A tryptophan just short of the C-terminus was the landmark of this site on the target, a DUF5675 domain-containing protein from Sphingobacteriaceae. It lay in a loop-like tail beside strands bearing isoleucine and aromatic side chains. The binder was a nanobody, numbered here sequentially rather than by an antibody scheme. All structures and outcomes were computed predictions, untested by experiment.

Target sequence: MKKIRIIRITKGKNSTLSHLYFEQRFLSYLLEDRMSTKKEAGLTCIPDGNYELCLNTTAPMNVRYQQRFPTLHKGMLEVTGIPNFKGVFLHIGNNFKDTKGCPLTGHYWLKAGEDFQVCQSAFAYLQVYPILLSVLRKEGKCSLSVIDQTEGDMIWT

Starting nanobody: QVQLQESGGGLVQAGGSLRLSCAASGRTNSLVAMGWFRQAPGKEREFVAAVRLYVERTWYADSVKGRFTISRDNAKNTVFLQMNSLKPEDTAVYYCAGPDIPLRRISAGSLAYWGKGTQVTVSS

In the starting model, the binder's A33, F37, F47, A50, W59, I106 and L111 surrounded that tryptophan, target W156. CDR2 reached the target's tail around E151, CDR3 paired with the backbone of target I155 and T157, and parts of all three CDRs rested on the strands. This design was the initial reference, and each mutant was built from and compared with the best design so far.

In the computational screen, P102→E with S107→H, both in CDR3, was predicted to weaken binding. The proline had rested on target I7 and Y21 and made a backbone hydrogen bond to target Q149. Glutamate traded these for a salt bridge with target R5, probably a poor exchange on a nonpolar patch. Position 107 only grazed target T157 with either residue, while binder R57 lost its bonds to the tail.

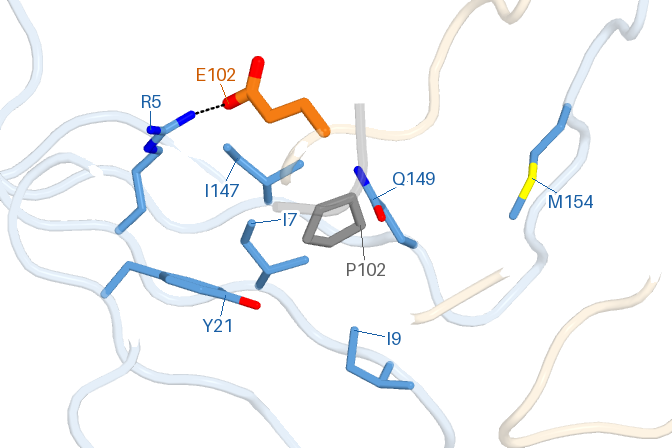
P102→E near target R5, I7, Y21 and Q149, with the old side chain gray, the new one orange and target residues blue. The close-ups each come from a single predicted structure, whose polar contacts are dashed; the text follows the consensus of the predictions, so the two can differ.

With A33→T in CDR1 and L103→F and I106→Q in CDR3 installed, the nanobody was expected to be an inferior binder. T33 and Q106 still lay against target M154 and W156, and F103 remained peripheral. More polar side chains may have suited this greasy pair less well. Binder L111 also left target W156, and binder R57 lost its hydrogen bond to the backbone of target E151.

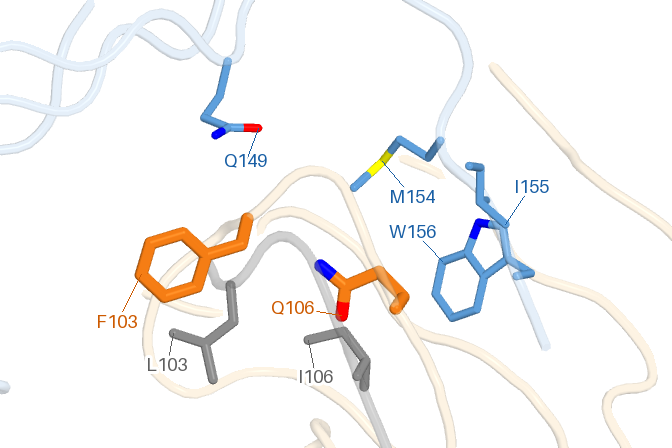
I106→Q and L103→F beside target Q149, M154, I155 and W156.

In the mutant combining S30→N and D100→N, predicted recognition of the target improved over the reference. In CDR1, serine had touched target F26, and the larger asparagine reached target Y21 as well. In CDR3, position 100 lost a negative charge but still only skimmed target Y21 and Q24. Either mutation could have been responsible, and both were carried into the new reference.

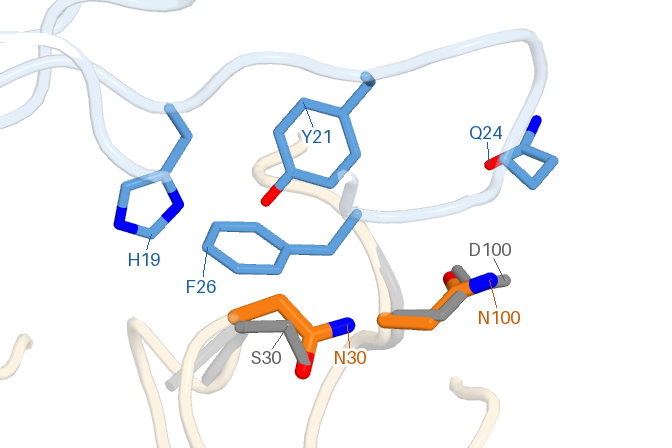
S30→N and D100→N near target Y21, Q24 and F26.

Carrying R57→T in CDR2 and R105→T in CDR3, the binder was predicted to attach much less firmly. R57 had hydrogen-bonded to the backbone of target E151 and formed a salt bridge with target D153, whereas threonine held no lasting contact. T105 largely gave up the arginine's packing on target I155. The shorter side chains apparently loosened the tail at both places.

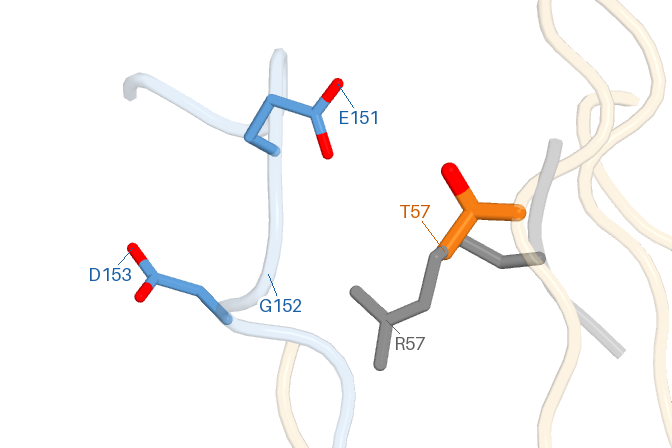
R57→T opposite target E151, G152 and D153.

With V32→L in CDR1 and R52→V in CDR2, the modelled complex appeared far less stable than the reference. V32 had touched target I9, and R52 had hydrogen-bonded to the backbone of target I9 and Q149 while lying against G152. The mutant could not be placed reliably, so crowding by leucine and a gap left by valine were only possibilities.

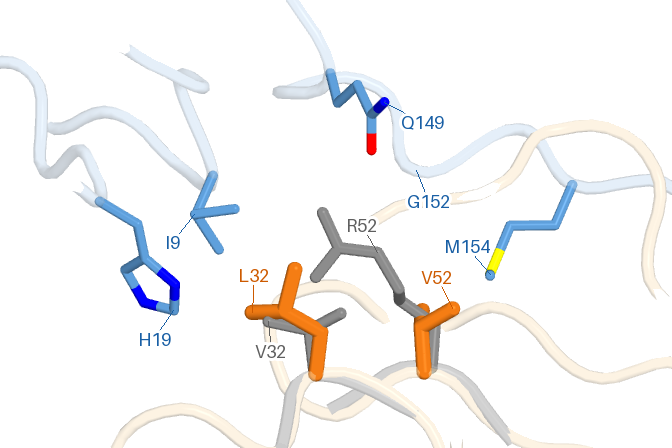
R52→V and V32→L, laid onto the earlier design's pose, near target I9, Q149 and G152.

M34→I in CDR1 with A50→L in CDR2 was predicted to weaken binding sharply, and no trustworthy pose emerged. A50 had sat directly against target W156, which M34 only brushed. Leucine may have taken space the indole ring needed, although a change at the usually inward-facing position 34 could also have disturbed the nanobody.

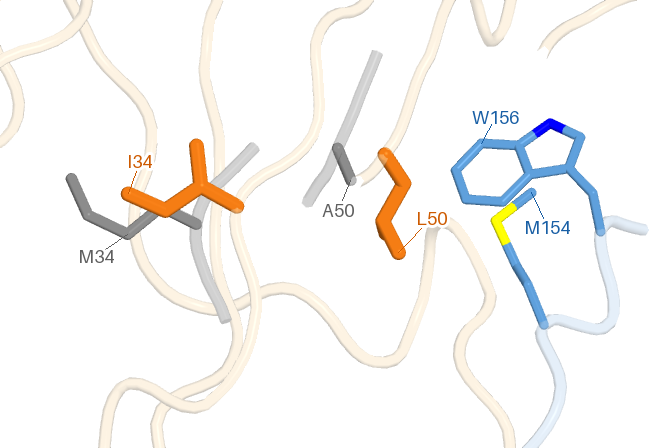
A50→L and M34→I near target M154 and W156.

Once N29→L in CDR1 and V55→L in CDR2 were installed, the model pointed to a poorer binder. L29 kept the packing on target F26 and Y29 and the backbone hydrogen bond to Y29, but could not supply the asparagine's side-chain bond. L55 gained contact with target E151, while binder R52 and Y54 slipped off target G152 and T10, respectively. The added hydrophobic bulk seemingly did not repay these losses.

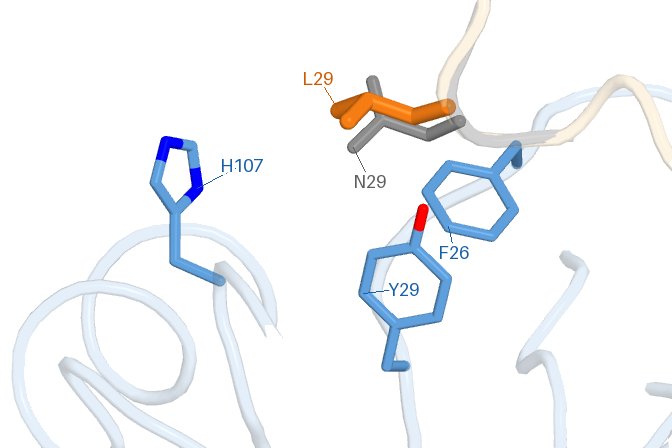
N29→L beside target F26, Y29 and H107.

In the mutant with N30→S, W59→D and R105→Q, computed recognition was far poorer than in the reference. W59 in CDR2 had covered target M154 and W156 and hydrogen-bonded to the M154 backbone. Aspartate retained only the W156 contact and put a negative charge near an already acidic tail, a plausible cost. S30 also lost target Y21, and Q105 scarcely reached target I155.

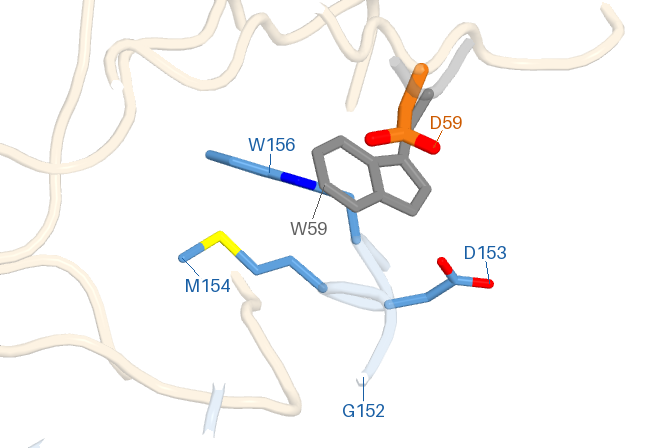
W59→D near target D153, M154 and W156.

Carrying N30→S and R57→K, the binder was expected to attach about as firmly as the reference, which stayed in place. Lysine reproduced the arginine's hydrogen bond to the backbone of target E151 and its salt bridge with target D153. This time S30 reached both target Y21 and F26, suggesting that asparagine was not essential at that position.

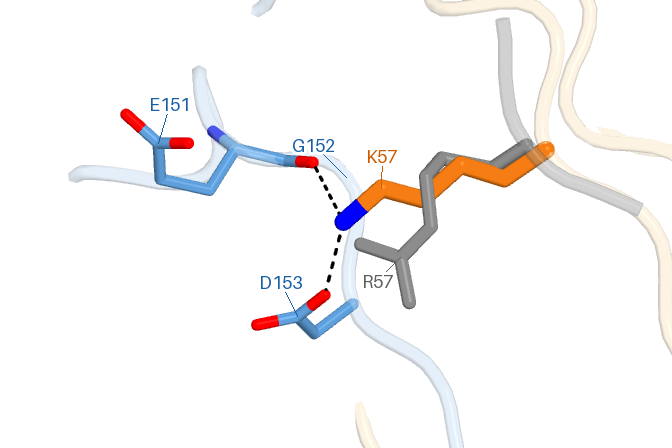
R57→K opposite target E151, G152 and D153.

With A50→V and R104→Y, the predicted complex looked much less stable than the reference. In CDR3, R104 had paired backbone to backbone with target I155; tyrosine lost that pairing and leaned on target Q149 and G152. V50 still touched target W156, but binder A33 no longer did, and binder W59 lost its hydrogen bond to target M154. Extra bulk at either position may have unseated the tail.

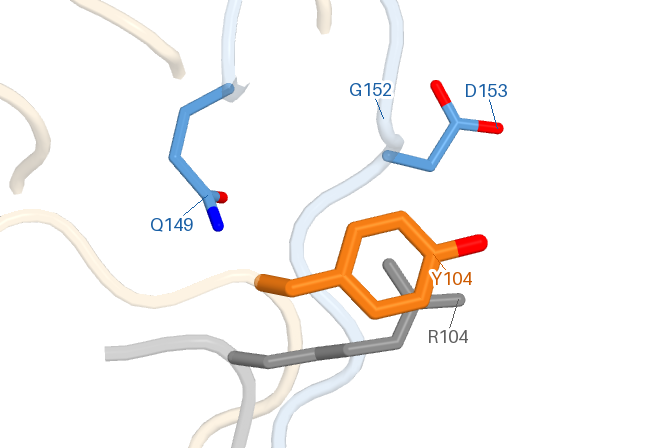
R104→Y near target Q149, G152 and D153.

The screen predicted that Y54→R in CDR2 with I106→V would greatly weaken binding, and it found no dependable pose. Y54 had spread across target I9, T10, L17 and W109, a mostly nonpolar surface likely to suit a ring better than a charge. I106 had packed on target M154 and W156 while its backbone paired with the tail, and valine offered less surface for that packing.

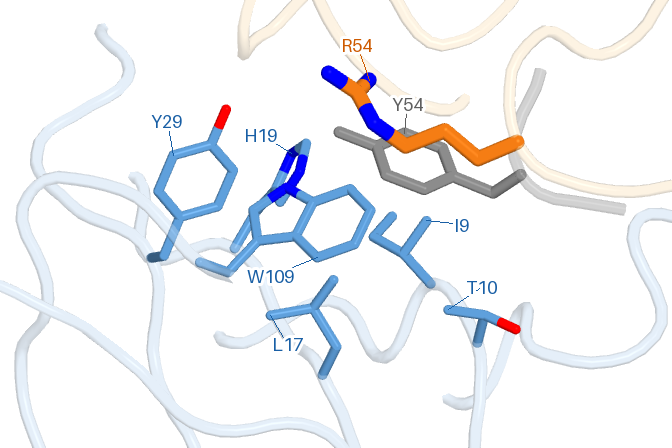
Y54→R, laid onto the earlier design's pose, near target I9, T10, L17 and W109.

With A33→S, Y54→K and S107→D installed, the nanobody was predicted to be a far inferior binder, again without a credible placement. Lysine removed the ring from target I9 and W109, serine added polarity beside target M154 and W156, and aspartate added charge near the target's C-terminus. The repeated result with a cation at binder position 54 suggested that the tyrosine mattered, though it was never changed alone.

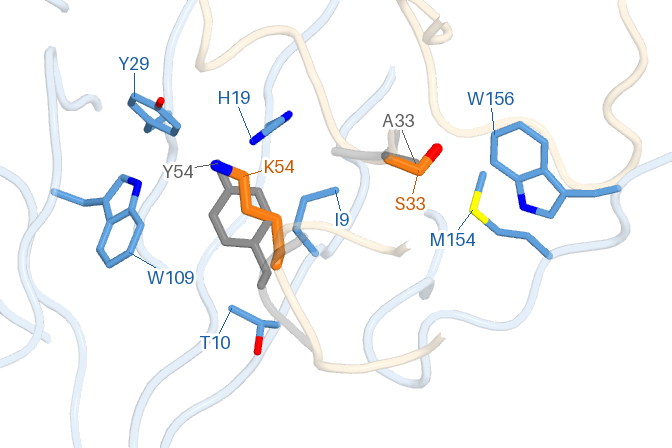
Y54→K and A33→S, laid onto the earlier design's pose, near target I9, W109, M154 and W156.

In the CDR3 mutant N100→I, L103→I and I106→V, modelled recognition fell far below the reference, and the pose was uncertain. N100 and L103 had made only glancing contacts, so the interface explained little about their replacement. Suspicion fell again on shortening I106 against target M154 and W156, but the new β-branched residues could also have reshaped the loop.

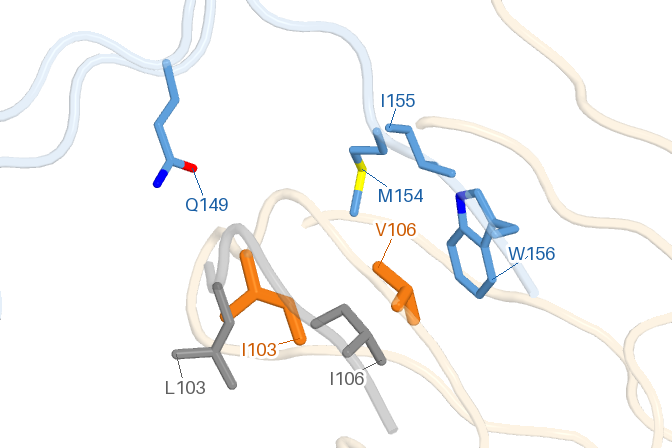
I106→V and L103→I near target Q149, M154 and W156.

Carrying R52→H, R57→N and W59→F, all in CDR2, the binder was predicted to attach more firmly. H52 gave up the arginine's hydrogen bonds to target I9 and Q149 but packed on target G152 and M154. N57 dropped the salt bridge with target D153 and bonded to the backbone of both E151 and G152. F59 still covered target M154 and W156, without the indole's hydrogen bond. Binder F47 and V55 gained contact with target T157 and G152, respectively. These smaller side chains may together have fitted the tail more closely, and the set was carried into the new reference.

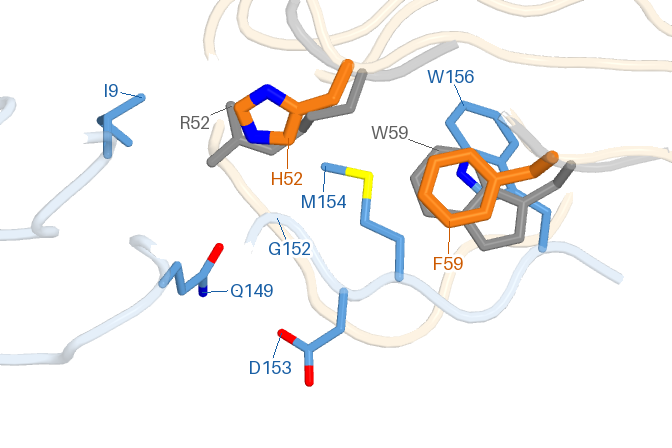
R52→H and W59→F beside target G152, M154 and W156.

With P102→Y, R105→Y and S107→I in CDR3, the computed complex appeared far less stable than the reference. Y102 kept target I7 and hydrogen-bonded to target Q149, but lost the proline's contacts with target I9 and Y21. Y105 still met target I155, and I107 remained marginal. Binder I106 and L111 lost contact with target M154 and W156, respectively, perhaps because the loop had shifted without its proline.

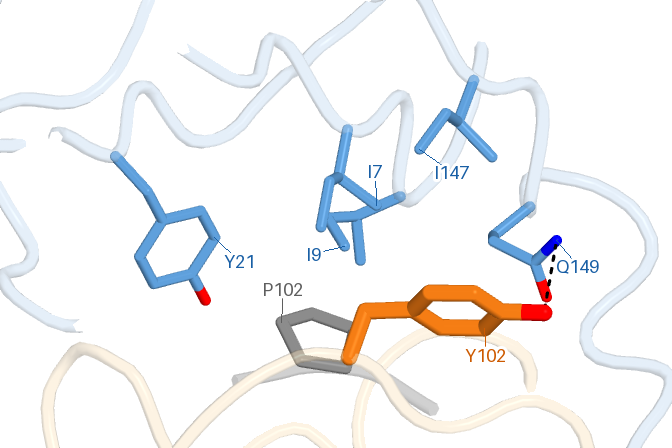
P102→Y near target I7, I9, Y21 and Q149.

The best design carried S30→N, R52→H, R57→N, W59→F and D100→N. It was predicted to bind far better than the starting nanobody, with a confidently modelled interface.

Its sequence: QVQLQESGGGLVQAGGSLRLSCAASGRTNNLVAMGWFRQAPGKEREFVAAVHLYVENTFYADSVKGRFTISRDNAKNTVFLQMNSLKPEDTAVYYCAGPNIPLRRISAGSLAYWGKGTQVTVSS

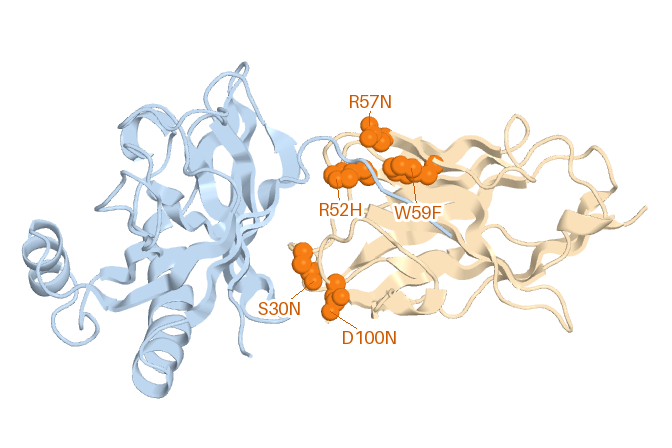
The whole final complex, with the target pale blue, the binder pale orange and side chains that differ from the start as orange spheres.

Overall, the predictions favored a close, nonpolar enclosure of target M154 and W156: small A33 and A50, aromatic F37, F47 and F59, and aliphatic I106 and L111 on the binder. They also favored bonds to the tail's backbone, from binder R104 and I106 to target I155 and from binder position 57 to target E151. Arginine, lysine and asparagine all supplied the latter, and the salt bridge with target D153 was dispensable when N57 accompanied H52 and F59.

On the strands, the favored binder kept Y54 over target I9, L17 and W109, with a hydrogen bond to target H19 in the final model. It also kept I101 and P102 on target I7 and Y21, and an N29 able to hydrogen-bond to target Y29. The predictions argued against charge at binder positions 54 and 59, extra bulk at 50, shorter side chains at 105 and 106, and replacing P102. Every mutant combined mutations, so these preferences remained inferences about individual positions.